# Reshaping a nanobody against a Xylella TrbG/VirB9 protein

The starting design is a 121-residue nanobody set against a TrbG/VirB9 family P-type conjugative transfer protein from Xylella fastidiosa.

Target: DYVVSGSARWKPVRVYNDGRKTIIEMPSKMQQSEAPALLVVHKDASLFKDDETQMVNYRVQDARYIVDTIFDKAILVSGVGSSQQKVTITRGN

Starting nanobody: QVQLVETGGGSVQAGDSLTLSCAASERNVIIIKLGWYRQVPGKEREPVAALEVLLEKTNYADSVEGRFTISRDNAKNTMYLRMSSLKPEDTAVYYCAADVPIGQGKSEIYWGQGTQVTVSS

Computed backbone of the complex, before any changes:
Amino acid sequence: DYVVSGSARWKPVRVYNDGRKTIIEMPSKMQQSEAPALLVVHKDASLFKDDETQMVNYRVQDARYIVDTIFDKAILVSGVGSSQQKVTITRGN
Amino acid sequence: QVQLVETGGGSVQAGDSLTLSCAASERNVIIIKLGWYRQVPGKEREPVAALEVLLEKTNYADSVEGRFTISRDNAKNTMYLRMSSLKPEDTAVYYCAADVPIGQGKSEIYWGQGTQVTVSS
Repeated sequence: DYVVSGSARWKPVRVYNDGRKTIIEMPSKMQQSEAPALLVVHKDASLFKDDETQMVNYRVQDARYIVDTIFDKAILVSGVGSSQQKVTITRGN
Repeated sequence: QVQLVETGGGSVQAGDSLTLSCAASERNVIIIKLGWYRQVPGKEREPVAALEVLLEKTNYADSVEGRFTISRDNAKNTMYLRMSSLKPEDTAVYYCAADVPIGQGKSEIYWGQGTQVTVSS
């Protein structure tokens, strides 16, 4: 159902939803200091007619992100400058 | 905390070009969106152009598409708005803004103080 792209060491190992929430399972050895920020990509919720990133409500428990919505595309980002890493999650059919 | 400073405003004639600059004071934050907004007295501030940083996509309001270009120089931590074919209706105070994650699914929008652009005739 989901395609995960990117090369970060904290790349999700599994992504699924239960019809209401999305669960993003991170590697069990991911350290708290590595925890990326999650942004959901939406098409045209404003004057601009192209994709926009938005913050969504989520919580992190036991190396899982519990996201209070189902999304088609999301980005996980950690770090700044040359150390920044980005992983993209896309929902398939 | 991010401080944004706009420069490059001024008075020009219709048809002229101007480039606005927005310099950011902080380099150790993740910026997810950069944008230019404008405000005419008595009206609400409206979006003009945005750079979706993580998507590497630019978005424009219909009224400026094809005439304005947003860009960023990461080395200088500076964003630009190149405005060409200016019209009197482009007259406004222009603000730059940066959207910055502050933790746990929340973000904060930081605004500059604005720079006046006036287009005559």

Numbering is sequential along each chain, not an antibody scheme. Residues belong to the nanobody unless marked as the target's. Every structure and outcome here is computed, not measured.

CDR1's I30 and I32 and CDR2's L54 and L55 rest on largely hydrophobic target surface, including L39, V41, I75 and V77. K33 and K57 pair with the acidic target stretch D50 to E52, while P47, A50 and N59 gather around target F48. Each mutant is built on the best design so far, called the reference.

## N59P

N59 lies against target F48. How does a proline here stack up against the reference?

It is predicted to come out ahead, and becomes the reference. P59 keeps target F48 and adds target D50. Its ring may suit the aromatic neighbour while stiffening the backbone.

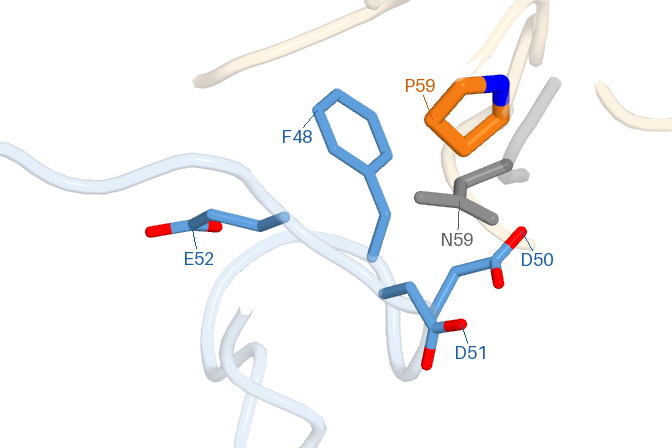
N59P near target F48 and D50, with the old side chain gray, the new one orange and target residues blue. Only one of the repeated predictions is pictured each time, with dashes for its possible hydrogen bonds; the text counts only contacts that most of the models share.

## G105F

G105, in CDR3, grazes target M55, V56 and Y58. Would phenylalanine give a firmer hold?

No, the predicted hold is about the same, and the reference stays. F105 meets target N57 while I30 loses target S78, perhaps an even trade.

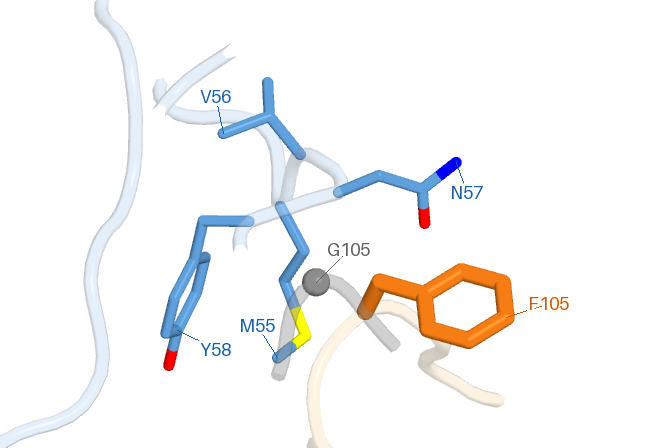
G105F beside target M55, V56, N57 and Y58.

## N28Y + I32P + L54M + P59A

N28 brushes target V80, I32 sits on target L39, L54 on target I75 and V77, and P59 on target F48 and D50. Would these mutations disrupt binding?

Yes, severely, by prediction: no reliable pose emerges. Disturbing several hydrophobic contacts at once is a plausible cause.

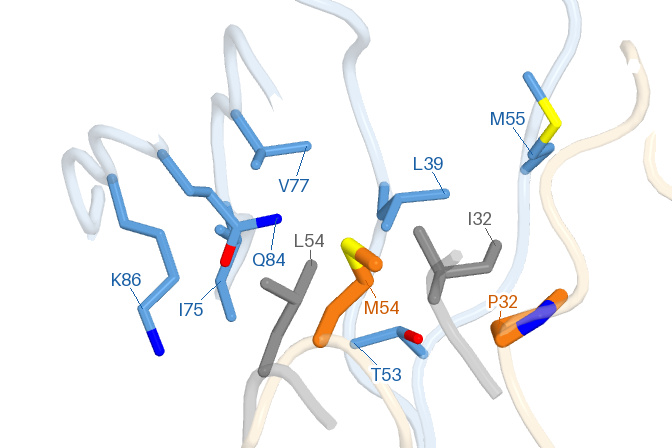
L54M and I32P with target L39, I75 and V77.

## E52D

The nanobody's E52 hydrogen-bonds to target T53 and presses against the like-charged target E52. Would shortening it help or hurt?

It is predicted to hurt. D52 keeps the hydrogen bonds and escapes the like charge, but no longer packs against target E52, and K57 loses its salt bridge to target D51. Glutamate's reach seems worth the repulsion.

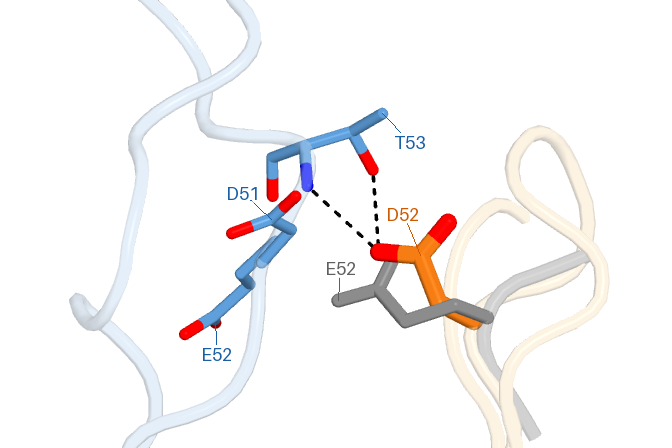
E52D beside target D51, E52 and T53.

## R27H

R27 only skims target V80. What does histidine do to the bound state?

Its computed stability is essentially unaltered, so the reference stays. H27 finds no lasting contact, suggesting a peripheral position.

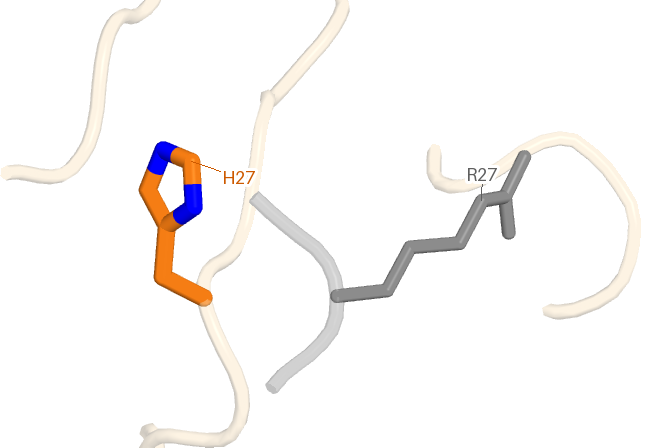
R27H, with the old binder laid onto the new pose and no target residue close enough to draw.

## I30Y + I32L + A50S + K57G

I30 touches target V77 and S78, I32 target L39, and A50 target F48, while K57 pairs with target D50 and D51. Is this mutant a downgrade?

Yes, a large predicted one, with no dependable placement. Glycine cannot make K57's salt bridges, though the other mutations may share the blame.

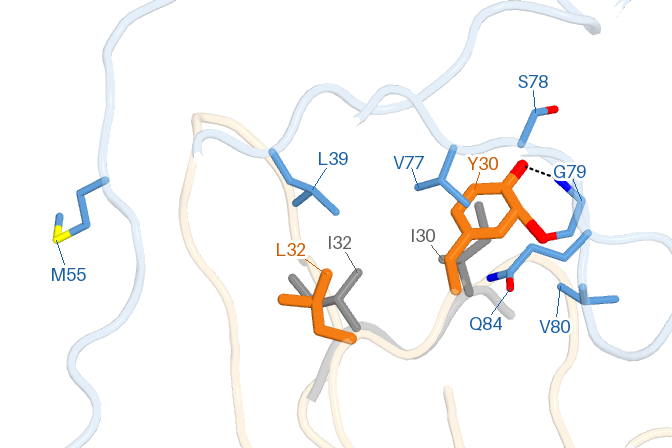
I30Y and I32L near target L39, V77 and S78.

## K33R + Q104P + K106A

In the reference, K33 only brushes target E52 and T53, Q104 rests on target Y58, and K106 grazes target M55. How does this mutant compare?

It is predicted to be far ahead, and becomes the reference. R33 packs and forms a salt bridge with target E52, and hydrogen-bonds to the backbone of target T53. P104 and A106 touch what their predecessors did. Arginine's broad charged tip is the likeliest explanation, though it is not tested alone.

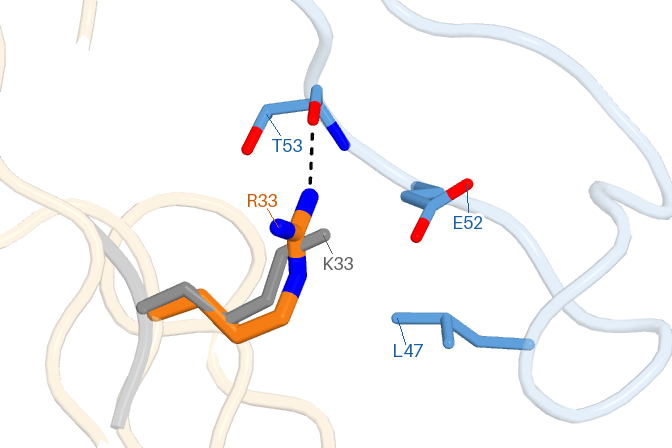
K33R beside target E52 and T53.

## P59N + G103N + G105F

P59 rests on target F48, and both glycines lie loosely by target M55 and Y58. Would this mutant grip more firmly?

No, less firmly in the model. F105 takes up target Y58 as P104 loses it, and N103 adds little. Giving up P59 may also cost something.

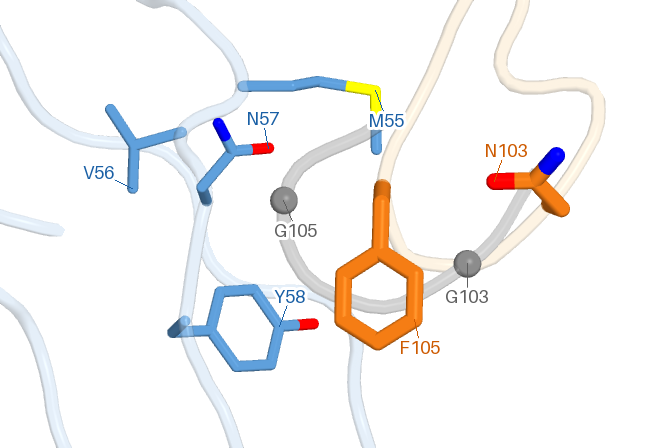
G105F and G103N along target M55 to Y58.

## P59N + G105F + S107A

The same mutations at 59 and 105 now join one at S107, which skims target M55. Would they disrupt binding?

Yes, predicted binding weakens. N59 gains a hydrogen bond to the backbone of target D51, but F105 again replaces P104 on target Y58. Either shared mutation could be responsible.

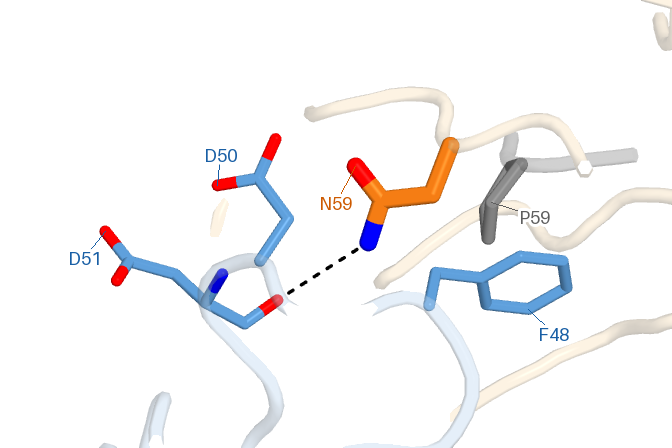
P59N near target F48, D50 and D51.

## P59N

This time only P59, on target F48, changes. Does restoring asparagine help or hurt?

It hurts badly in the prediction. N59 still touches target F48, so contacts do not explain the drop. Proline's rigidity may be what counts, and its loss probably weighed on the previous two mutants.

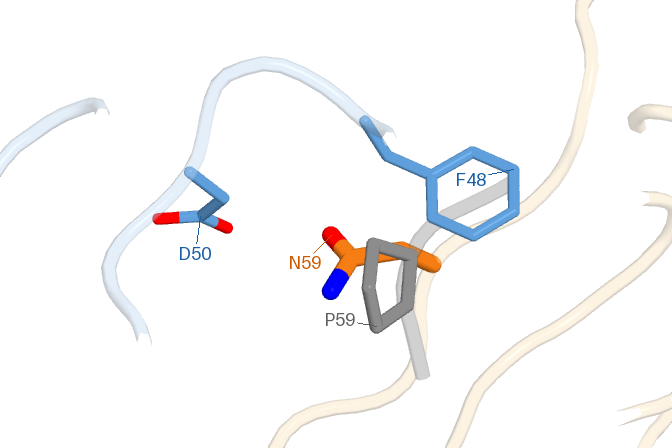
P59N beside target F48 and D50.

## V29L + G103L + G105K

V29 grazes target V80, and the glycines hover by target M55 and Y58. How does the bound state respond to larger side chains?

It is strongly destabilised in the model. Both leucines make only glancing contact, and K105 meets target N57. The contacts offer no clear cause, though losing two glycines could strain CDR3.

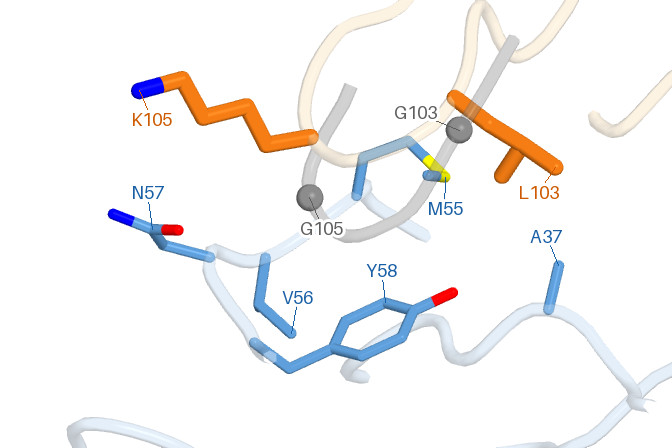
G105K and G103L along target M55 to Y58.

## P59N + P104R + A106G

P59 sits on target F48, P104 on target Y58, and A106 just reaches target M55. Should this mutant count as a downgrade?

Yes, a predicted downgrade. R104 spans target Y58 and V60, but P59N, costly alone, could mask any benefit.

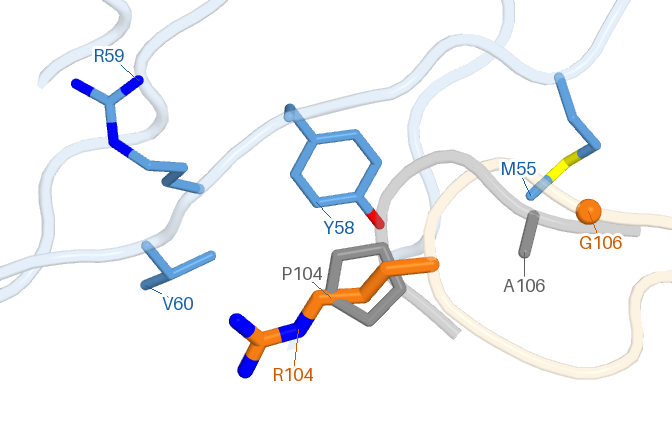
P104R and A106G near target M55, Y58 and V60.

## R33S + K57R + P59V + G105A

R33 and K57 pair with the target's acidic stretch, P59 touches target F48, and G105 skims target M55 to Y58. Where does this mutant stand against the reference?

Far behind, by prediction, and without a trustworthy pose. Serine cannot replace R33's salt bridge, which may compound the loss of P59.

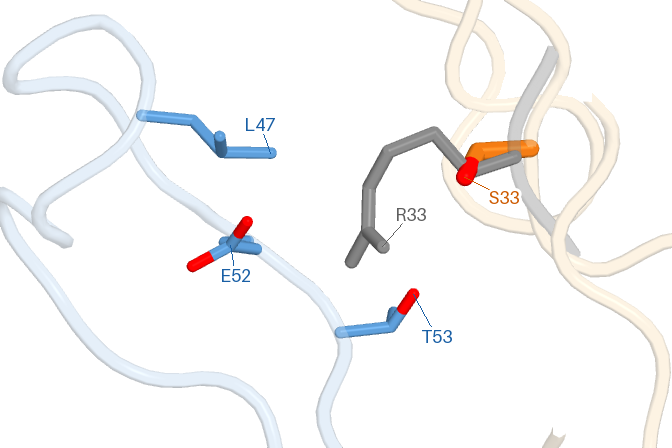
R33S near target E52 and T53, with the mutant laid onto the earlier design's pose.

## R33Y + E52L + L54W + G105I

R33 and E52 hydrogen-bond to target T53, L54 lies on target I75 and V77, and G105 is only loosely engaged. Would these hydrophobic replacements tighten the hold?

No, the predicted hold is far weaker, and no convincing complex forms. The polar network probably suffers, and tryptophan may crowd the site at 54.

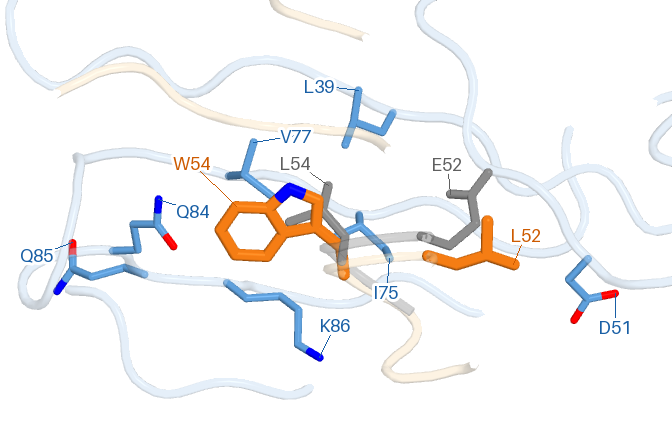
L54W and E52L near target D51, I75, V77 and K86.

## I32F + L55V + G103Y + G105S

I32 touches target L39, L55 spans target V41 and D51 to T53, and the glycines brush target M55 and Y58. Would this set disrupt binding?

Yes, modelled binding declines. F32 adds target M55, Y103 finds target A35 and S105 meets target Y58, but the shorter V55 loses target D51 and E52. That loss may outweigh the gains.

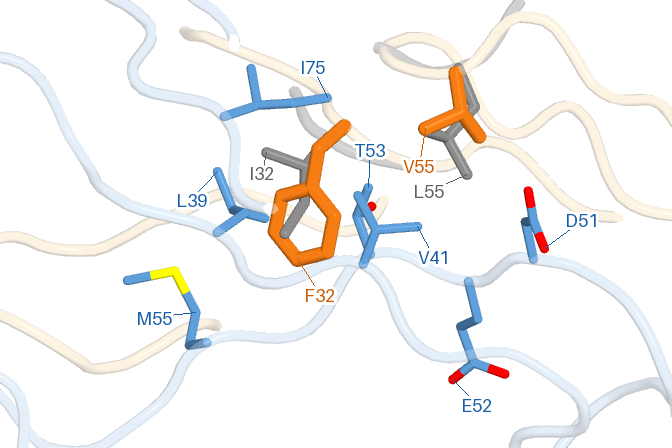
L55V and I32F with target L39, V41, D51, E52 and M55.

## P101L + P104R + G105F + S107A

P101 rests on target A37 and M55, and P104 on target Y58, while G105 and S107 make only light contact. Would reworking CDR3 this way help or hurt?

It is predicted to help, and this mutant becomes the reference. L101 covers target L39 and M55. R104 lies along target A35 to A37, with hydrogen bonds to target Y65 and, through the backbone, target Y58. F105 packs against target Y58 and V60.

Arginine and phenylalanine now seem to divide the surface between them, with P59 intact, but no single mutation can claim the gain.

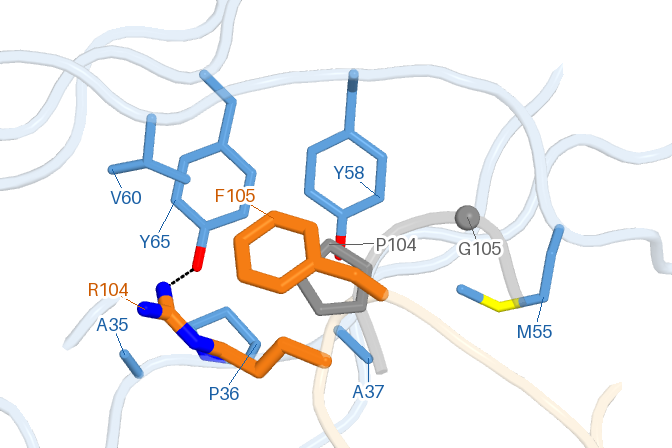
P104R and G105F near target A35 to A37, Y58, V60 and Y65, with the old binder laid onto the new pose.

## R33G + A50R + E52G + G103S

R33 and E52 engage target E52 and T53, A50 touches target F48, and G103 grazes target A37. What happens to the bound state?

It is greatly destabilised in the model. R50 takes over the salt bridge to target E52, but G33, G52 and S103 make no lasting contacts. Relocating the charge apparently cannot replace the bonds to target T53.

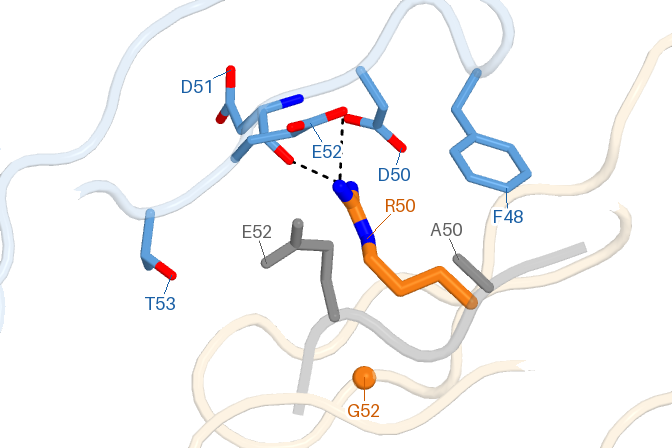
A50R and E52G beside target F48 and D50 to T53.

## What this target wants

The best design carries K33R + N59P + P101L + Q104R + G105F + K106A + S107A. It is predicted to bind far better than the start, with a confidently modelled interface.

Final nanobody: QVQLVETGGGSVQAGDSLTLSCAASERNVIIIRLGWYRQVPGKEREPVAALEVLLEKTPYADSVEGRFTISRDNAKNTMYLRMSSLKPEDTAVYYCAADVLIGRFAAEIYWGQGTQVTVSS

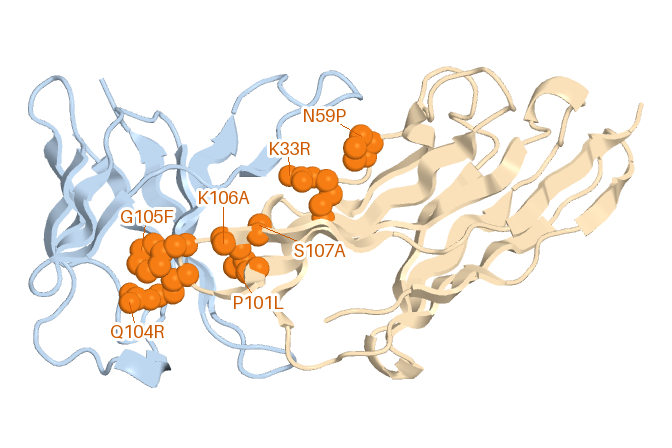
The final complex, target pale blue and binder pale orange, with side chains that differ from the start as orange spheres.

Around the target's acidic stretch, the predictions favor positive charge from R33 and K57, with a full-length glutamate at 52 bonding to target T53. Beside target F48 they favor proline at 59, the best-isolated preference here, with P47 and a small A50 nearby.

The best models keep aliphatic side chains at 30, 32, 54 and 55 over target L39, V41, I75 and V77. In CDR3 they favor L101, R104 and F105 as a group, covering target M55, A35 to A37, Y58 and V60.

The predictions argue against shortening E52 or restoring N59. Mutants that remove R33, K57 or G103, or alter the aliphatic contacts, also fare worse, though always with other mutations present.